Client: My starting design is a 64-residue minibinder for a YchJ-like middle NTF2-like domain-containing protein from Shewanella. How does it sit?

Target: MPNNLKIVCPCGHKVQDPPLLYQACCERFHSNALKANSPEQLMRSRYAAFVLHLYDYLIATHHPEFLQGLTANTLAQSPETHWLSLEVMSSSSTDLDGKVEFQAWYKDDSGINAIHEISDFQCIGGQWLYTQGEQFDAIFPKRNQTCLCGSGKKFKQCCL

Starting design: MRELLERFNFLLFSFKTERIPDGYSLLKFHGRDEKGRDYWVVVLLDEDGNIVDVVEVYPRKRRR

Predicted starting complex, target first:
Amino acid sequence: MPNNLKIVCPCGHKVQDPPLLYQACCERFHSNALKANSPEQLMRSRYAAFVLHLYDYLIATHHPEFLQGLTANTLAQSPETHWLSLEVMSSSSTDLDGKVEFQAWYKDDSGINAIHEISDFQCIGGQWLYTQGEQFDAIFPKRNQTCLCGSGKKFKQCCL
Amino acid sequence: MRELLERFNFLLFSFKTERIPDGYSLLKFHGRDEKGRDYWVVVLLDEDGNIVDVVEVYPRKRRR
Repeated sequence: MPNNLKIVCPCGHKVQDPPLLYQACCERFHSNALKANSPEQLMRSRYAAFVLHLYDYLIATHHPEFLQGLTANTLAQSPETHWLSLEVMSSSSTDLDGKVEFQAWYKDDSGINAIHEISDFQCIGGQWLYTQGEQFDAIFPKRNQTCLCGSGKKFKQCCL
Repeated sequence: MRELLERFNFLLFSFKTERIPDGYSLLKFHGRDEKGRDYWVVVLLDEDGNIVDVVEVYPRKRRR
């Protein structure tokens, strides 16, 4: 892990001025200095790990019974993706189980789309772990709504 | 097999896996072609997690 990475954290942690840099945000989880305290925090840290290609972290935070043969090597075979932002739409949990609904926005040759998923999580031994999820169609913002990138500009004038 | 995968923009971000006999697994994930058409893609993983075959590619139905 680069110790002096000076980028805004990819996780989309609530817009504050100034936004948190990676080393003050998700690096803490990726370095194992901290464990996520909630399903939402875990989801955000896993999204950042996808953006930064930290596949060992993704395997380590995936419930082992749900991996079913998935490995870091498998994930490394994914092509580079132009991620735009993570939109967390809702989250809920008990002490032992949780759900997070999100849209992970990206751009490809055909335009802008999202992975829209409701993900399930379990807390085992004080550690939140991703288990599995169900995908849905993307729900796009209207043209005059705030842009997905967090710029503060309208969607039609920024990422459309 | 690898040529087929190279023609899709696919995302190993949101996926499902299933262990099957002899150390293999099936991995199902979302793929999009260059025109933005959505597919489900199912690949075969060997015991080391390598993608060794494309088992199925079919159109993704729209869901609410």

Consultant: Every structure and outcome here reflects a prediction model's view of the interface, not an experiment. The binder's loop from N9 to F15 lies along the target, with F13 among target Y47, F50, W83 and F102, and S14 hydrogen bonding to target E117 and Q135. The binder's strands meet the target around Q68, L70 and T74, while its arginine-rich tail reaches target E134 and D137.

Client: What does F10Y do? Binder F10 rests against target S78 and P79.

Consultant: The mutant ranks better and becomes the baseline. Y10 still lies on target P79, and binder L12 gains a backbone hydrogen bond to target S78, although some packing nearby is lost. Tyrosine keeps the ring and adds a hydroxyl, which may suit this partly polar spot.

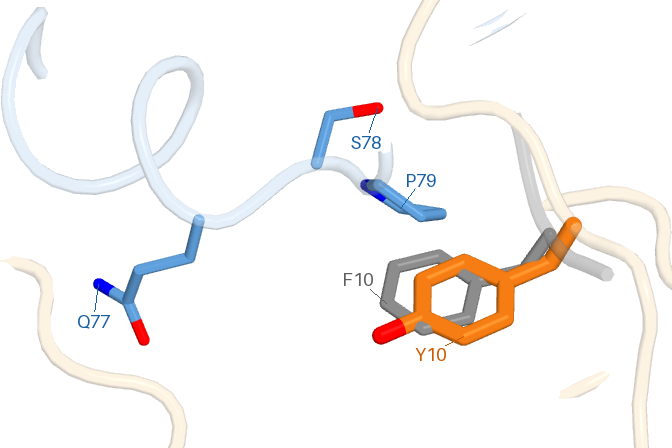
F10Y beside target Q77, S78 and P79, with the old side chain gray, the new one orange and target residues blue. These views use one predicted model apiece and draw its polar contacts as dashes; the description keeps to bonds found in a majority of the models.

Client: And L12T+R19L? Binder L12 meets target S78 and R19 meets target Q68, each through packing and a backbone hydrogen bond.

Consultant: Predicted binding is sharply reduced, so neither swap stays. The model finds no reliable placement. Threonine offers less greasy surface and leucine lacks arginine's reach and charge, so either could be responsible.

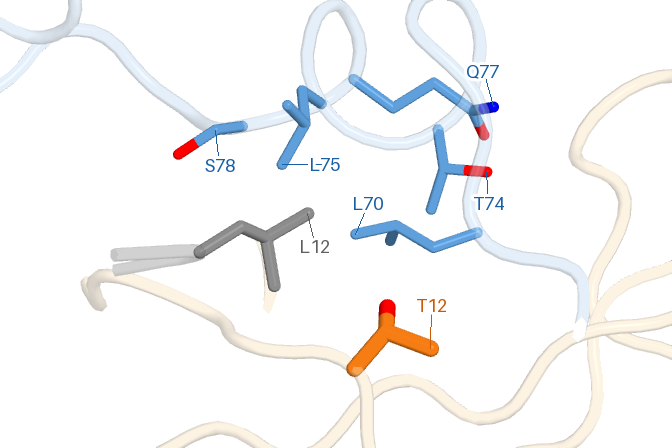
L12T overlaid on the baseline pose, near target L70, T74, L75 and S78.

Client: What about E18H+L27F? Binder E18 only grazes target Q68, and L27 lightly brushes target L70 and T74.

Consultant: This is a much poorer predicted binder, with no dependable pose. Both positions lie on strands, so a disturbed sheet is possible, but such faint contacts don't explain the result.

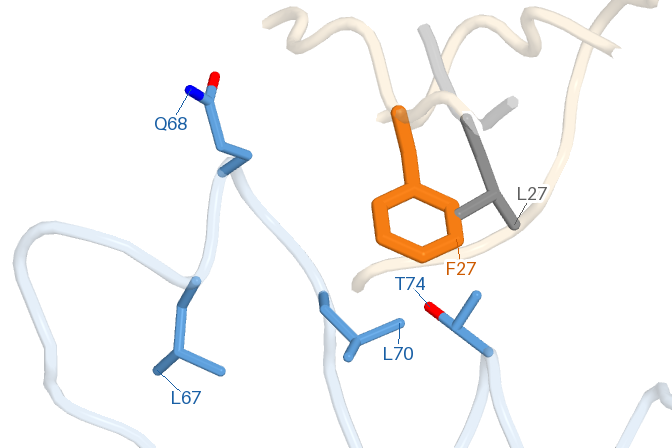
L27F with target L67, Q68, L70 and T74.

Client: How does K16N fare? Binder K16 hardly reaches target G133.

Consultant: It ranks far worse, and its position on the target becomes uncertain. Asparagine is shorter, uncharged and less suited to strands, so the lysine may matter for the binder's own shape.

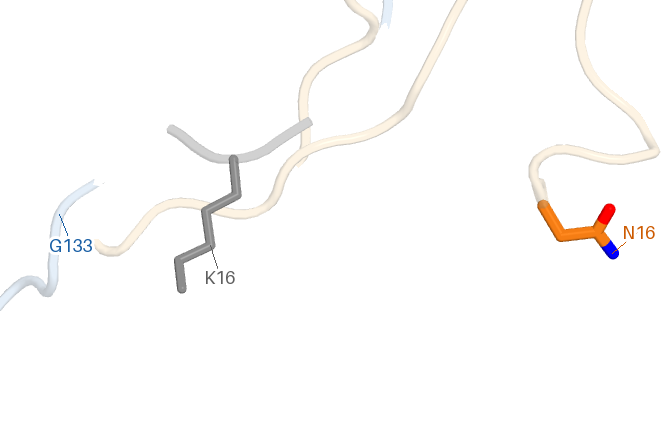
K16N overlaid on the baseline pose, beside target G133.

Client: Take R19F+L45Y. Binder R19 holds target Q68, and L45 leans on target T74.

Consultant: The predicted effect is strongly negative, and the baseline stands. No convincing pose emerges. The rings may fit poorly where flexible side chains sat, though their effects can't be separated.

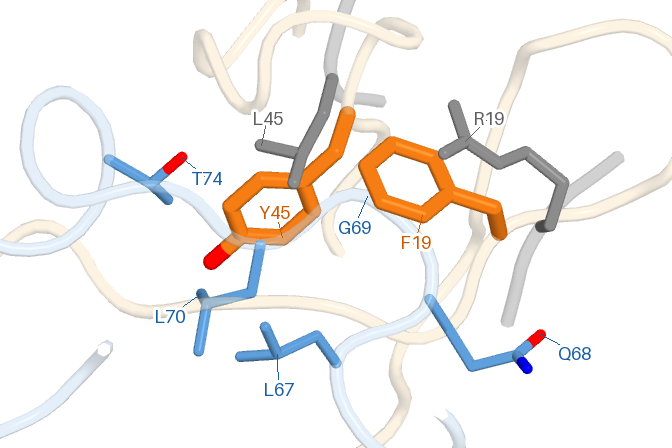
R19F+L45Y overlaid on the baseline pose, with target Q68, L70 and T74.

Client: What happens with F13L? Binder F13 nestles among target Y47, F50, W83, F102, A104 and I115.

Consultant: The mutant is inferior by the score and is dropped. L13 keeps only target F50, and binder L12 loses its hydrogen bond to target S78, despite some new contacts nearby. In this baseline, the smaller side chain seems to leave the hydrophobic pocket underfilled.

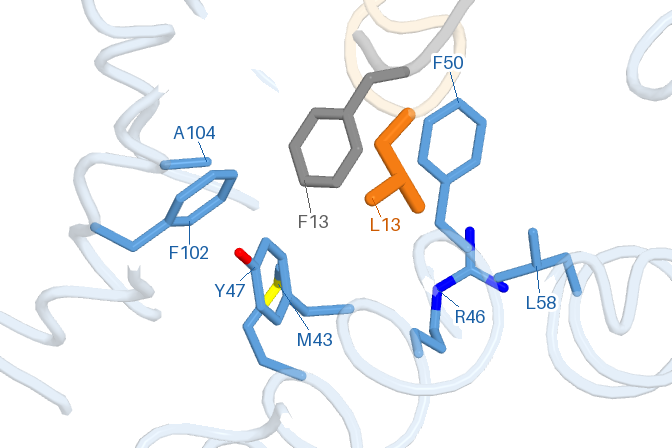
F13L among target Y47, F50, F102 and A104.

Client: And L11P+T17A? Binder L11 touches target T81, W83, Y106 and I115. T17 hydrogen bonds to the backbone of target L67 and lies against Q68 and L70.

Consultant: Predicted binding is improved, and both swaps join the baseline. P11 retains target W83 and I115, while A17 just skims target L67 and Q68. Binder N9 gains a hydrogen bond to target D108, and F13 shifts toward target R46, away from W83 and A104. Proline may stiffen the loop in a useful shape, but neither swap is isolated.

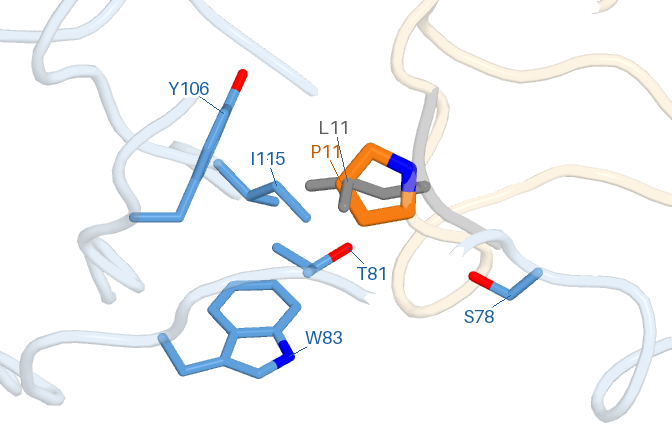
L11P near target T81, W83, Y106 and I115.

Client: What of P11L+N50H? Binder P11 sits on target W83 and I115, and N50 hydrogen bonds to target N73.

Consultant: It ranks worse, so P11 and N50 remain. The restored leucine makes no stable contact, and H50 only brushes target N73 and Q77. Binder L12 loses its bond to target S78, and R60 its salt bridge to target D137. A looser loop, the missing asparagine bond or both could account for it.

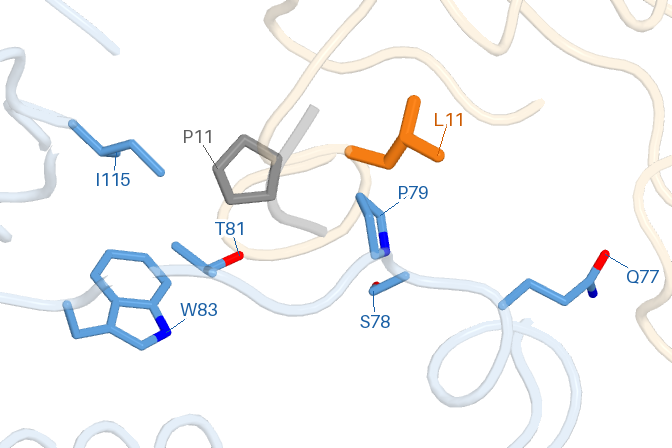
P11L near target P79, T81, W83 and I115.

Client: How about F13L+E34K? Binder F13 now contacts target R46, Y47, F50, F102 and I115, while E34 is at the fringe of target D109 and S110.

Consultant: This mutant is superior by the score and is the new baseline. L13 fits against target F50, W83 and I115, and K34 forms a salt bridge with target D109. Replacing an acid with a base beside an aspartate plausibly helps. Leucine may also fit differently now that P11 and A17 are present, so its earlier setback doesn't prove that E34K deserves all the credit.

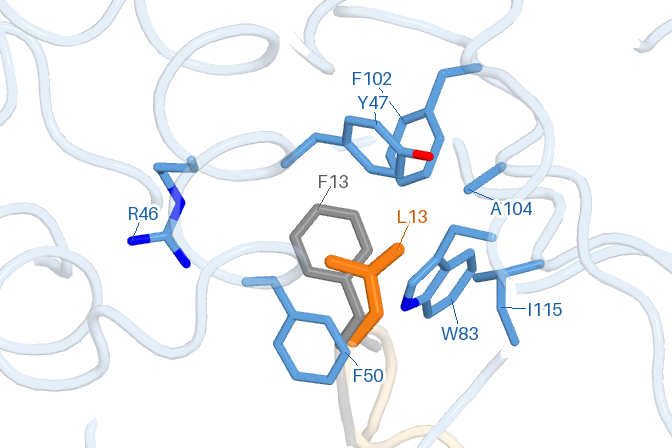
F13L among target Y47, F50, W83, F102 and I115.

Client: What does K35E do? Binder K35 has only a glancing contact with target S110.

Consultant: Predicted binding is essentially unchanged, and K35 stays. Glutamate grazes the same serine, suggesting that charge matters little here.

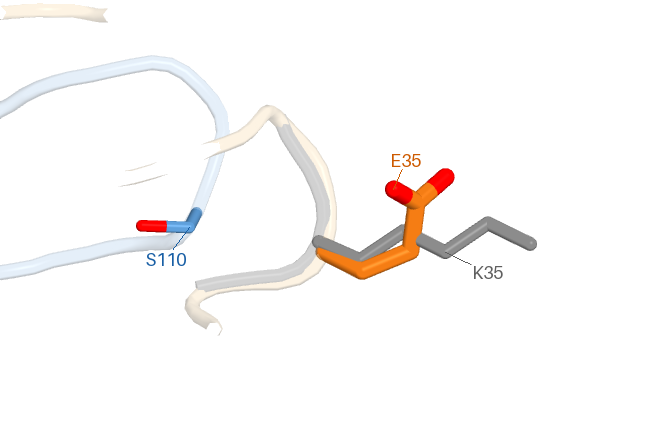
K35E beside target S110.

Client: And L27D+R62H? Binder L27 presses on target L70, and R62 scarcely meets target D137.

Consultant: It is far inferior by the score, with no trustworthy pose. A charged aspartate against a leucine is a likely cost, although the tail swap may contribute.

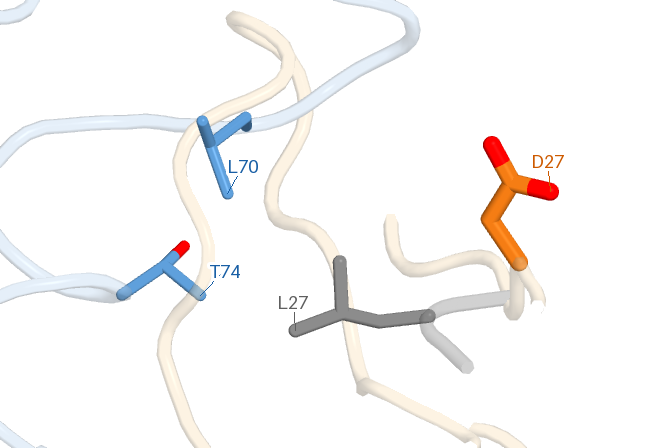
L27D overlaid on the baseline pose, with target L70 and T74.

Client: Consider L12F+G36Q. Binder L12 lies on target L75 and S78, with its backbone bonded to S78, and G36 is just within reach of target S110.

Consultant: The predicted effect is negative, and both are left out. F12 keeps the packing but loses the hydrogen bond. Q36 bonds to the backbone of target S110, yet binder R32 loses its bond to that serine, and K16 its bond to target G133. The added bulk may displace existing contacts.

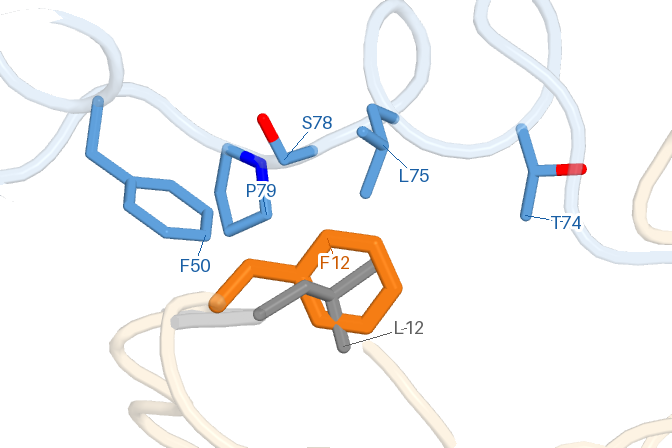
L12F near target F50, L75, S78 and P79.

Client: What about R19S+L27V? Binder R19 still grips target Q68, and L27 covers target L70.

Consultant: The mutant ranks far worse and cannot be placed with confidence. Both side chains get shorter, so either may fall short of its partner.

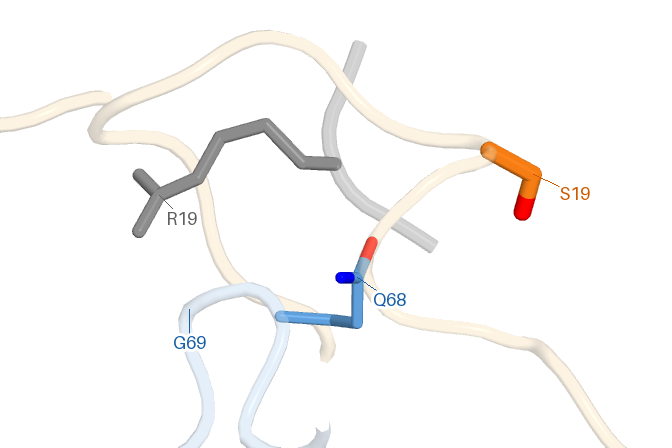
R19S overlaid on the baseline pose, beside target Q68 and G69.

Client: How does E18K fare? Binder E18 makes only slight contact with target Q68.

Consultant: Predicted binding is greatly reduced, and the pose is unresolved. This single swap shows that position 18 matters, though its target contact doesn't explain why. The glutamate may support the binder's own structure.

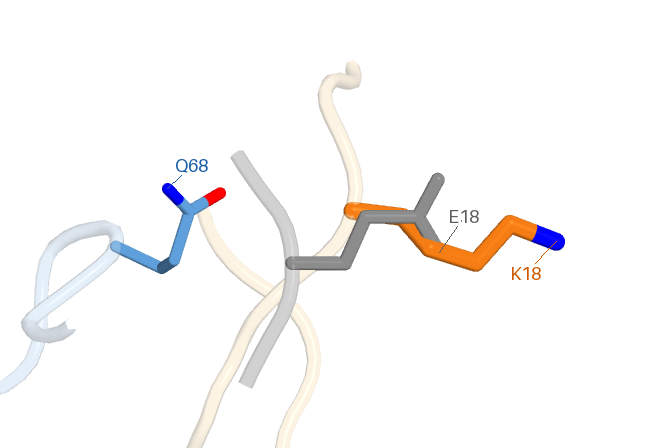
E18K overlaid on the baseline pose, beside target Q68.

Client: And R2L? Binder R2, in the helix, has no lasting contact with the target.

Consultant: It ranks about the same, so the baseline holds. Leucine also stays off the target, which probably explains the indifference.

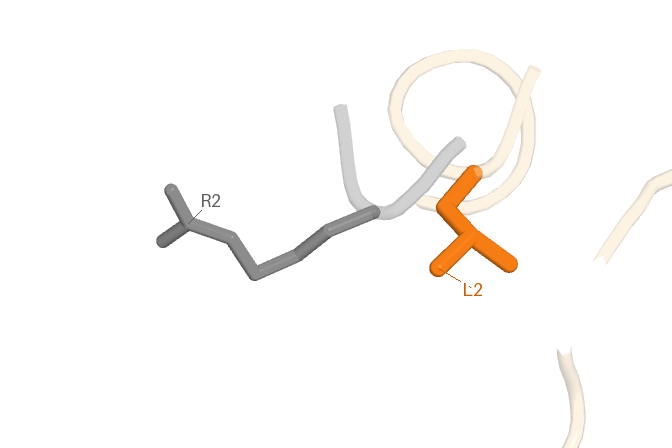
R2L, with no target residue close enough to be drawn.

Client: What happens with E18D+K35R? Binder E18 skims target Q68, and K35 skims target S110.

Consultant: It is a far poorer predicted binder, without a credible pose, although both charges are preserved. Position 35 tolerates glutamate, so I suspect E18D. Side-chain length may matter there, but this pair cannot establish it.

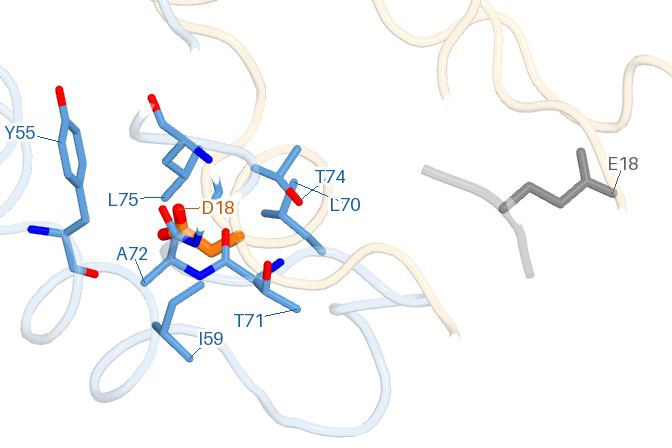
E18D overlaid on the baseline pose, with target residues including Y55, I59, L70 and T74.

Client: Which design is best overall?

Consultant: The one carrying F10Y+L11P+F13L+T17A+E34K. It ranks far better than the start, and its predicted interface is confident.

Final design: MRELLERFNYPLLSFKAERIPDGYSLLKFHGRDKKGRDYWVVVLLDEDGNIVDVVEVYPRKRRR

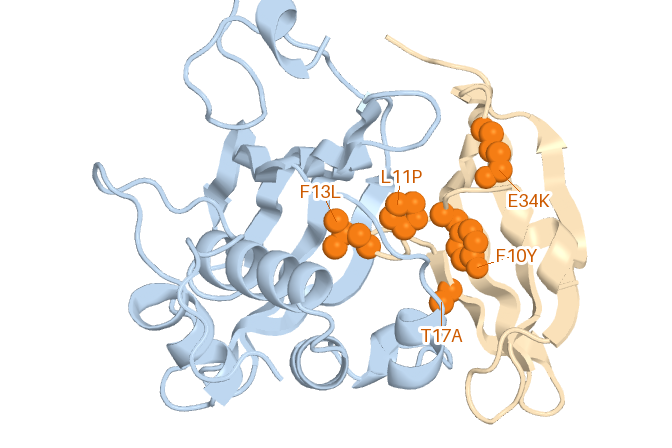
The final complex, with the target pale blue, the binder pale orange and the side chains that differ from the start as orange spheres.

Client: So what does this target want from a binder?

Consultant: The predictions favor a largely hydrophobic binder loop: tyrosine at 10 on target P79, proline at 11 on target W83 and Y106, leucine at 12 on target L75 and S78, and phenylalanine at 15 on target H62 and L70. Position 13 takes a hydrophobic side chain by target F50, with leucine favored only alongside the other retained swaps.

Polar contacts surround that loop. Binder S14 bonds to target E117 and Q135, N9 to target D108, and N50 to target N73, while the bases K34 and R60 pair with target D109 and D137.

The predictions also favor leaving the binder's strands largely intact, with L27 on target L70, L45 on target T74 and R19 on target Q68, though those positions change only in paired swaps. They argue against replacing binder K16 or E18, however light their contacts look, and against adding bulk at 12 and 36 together.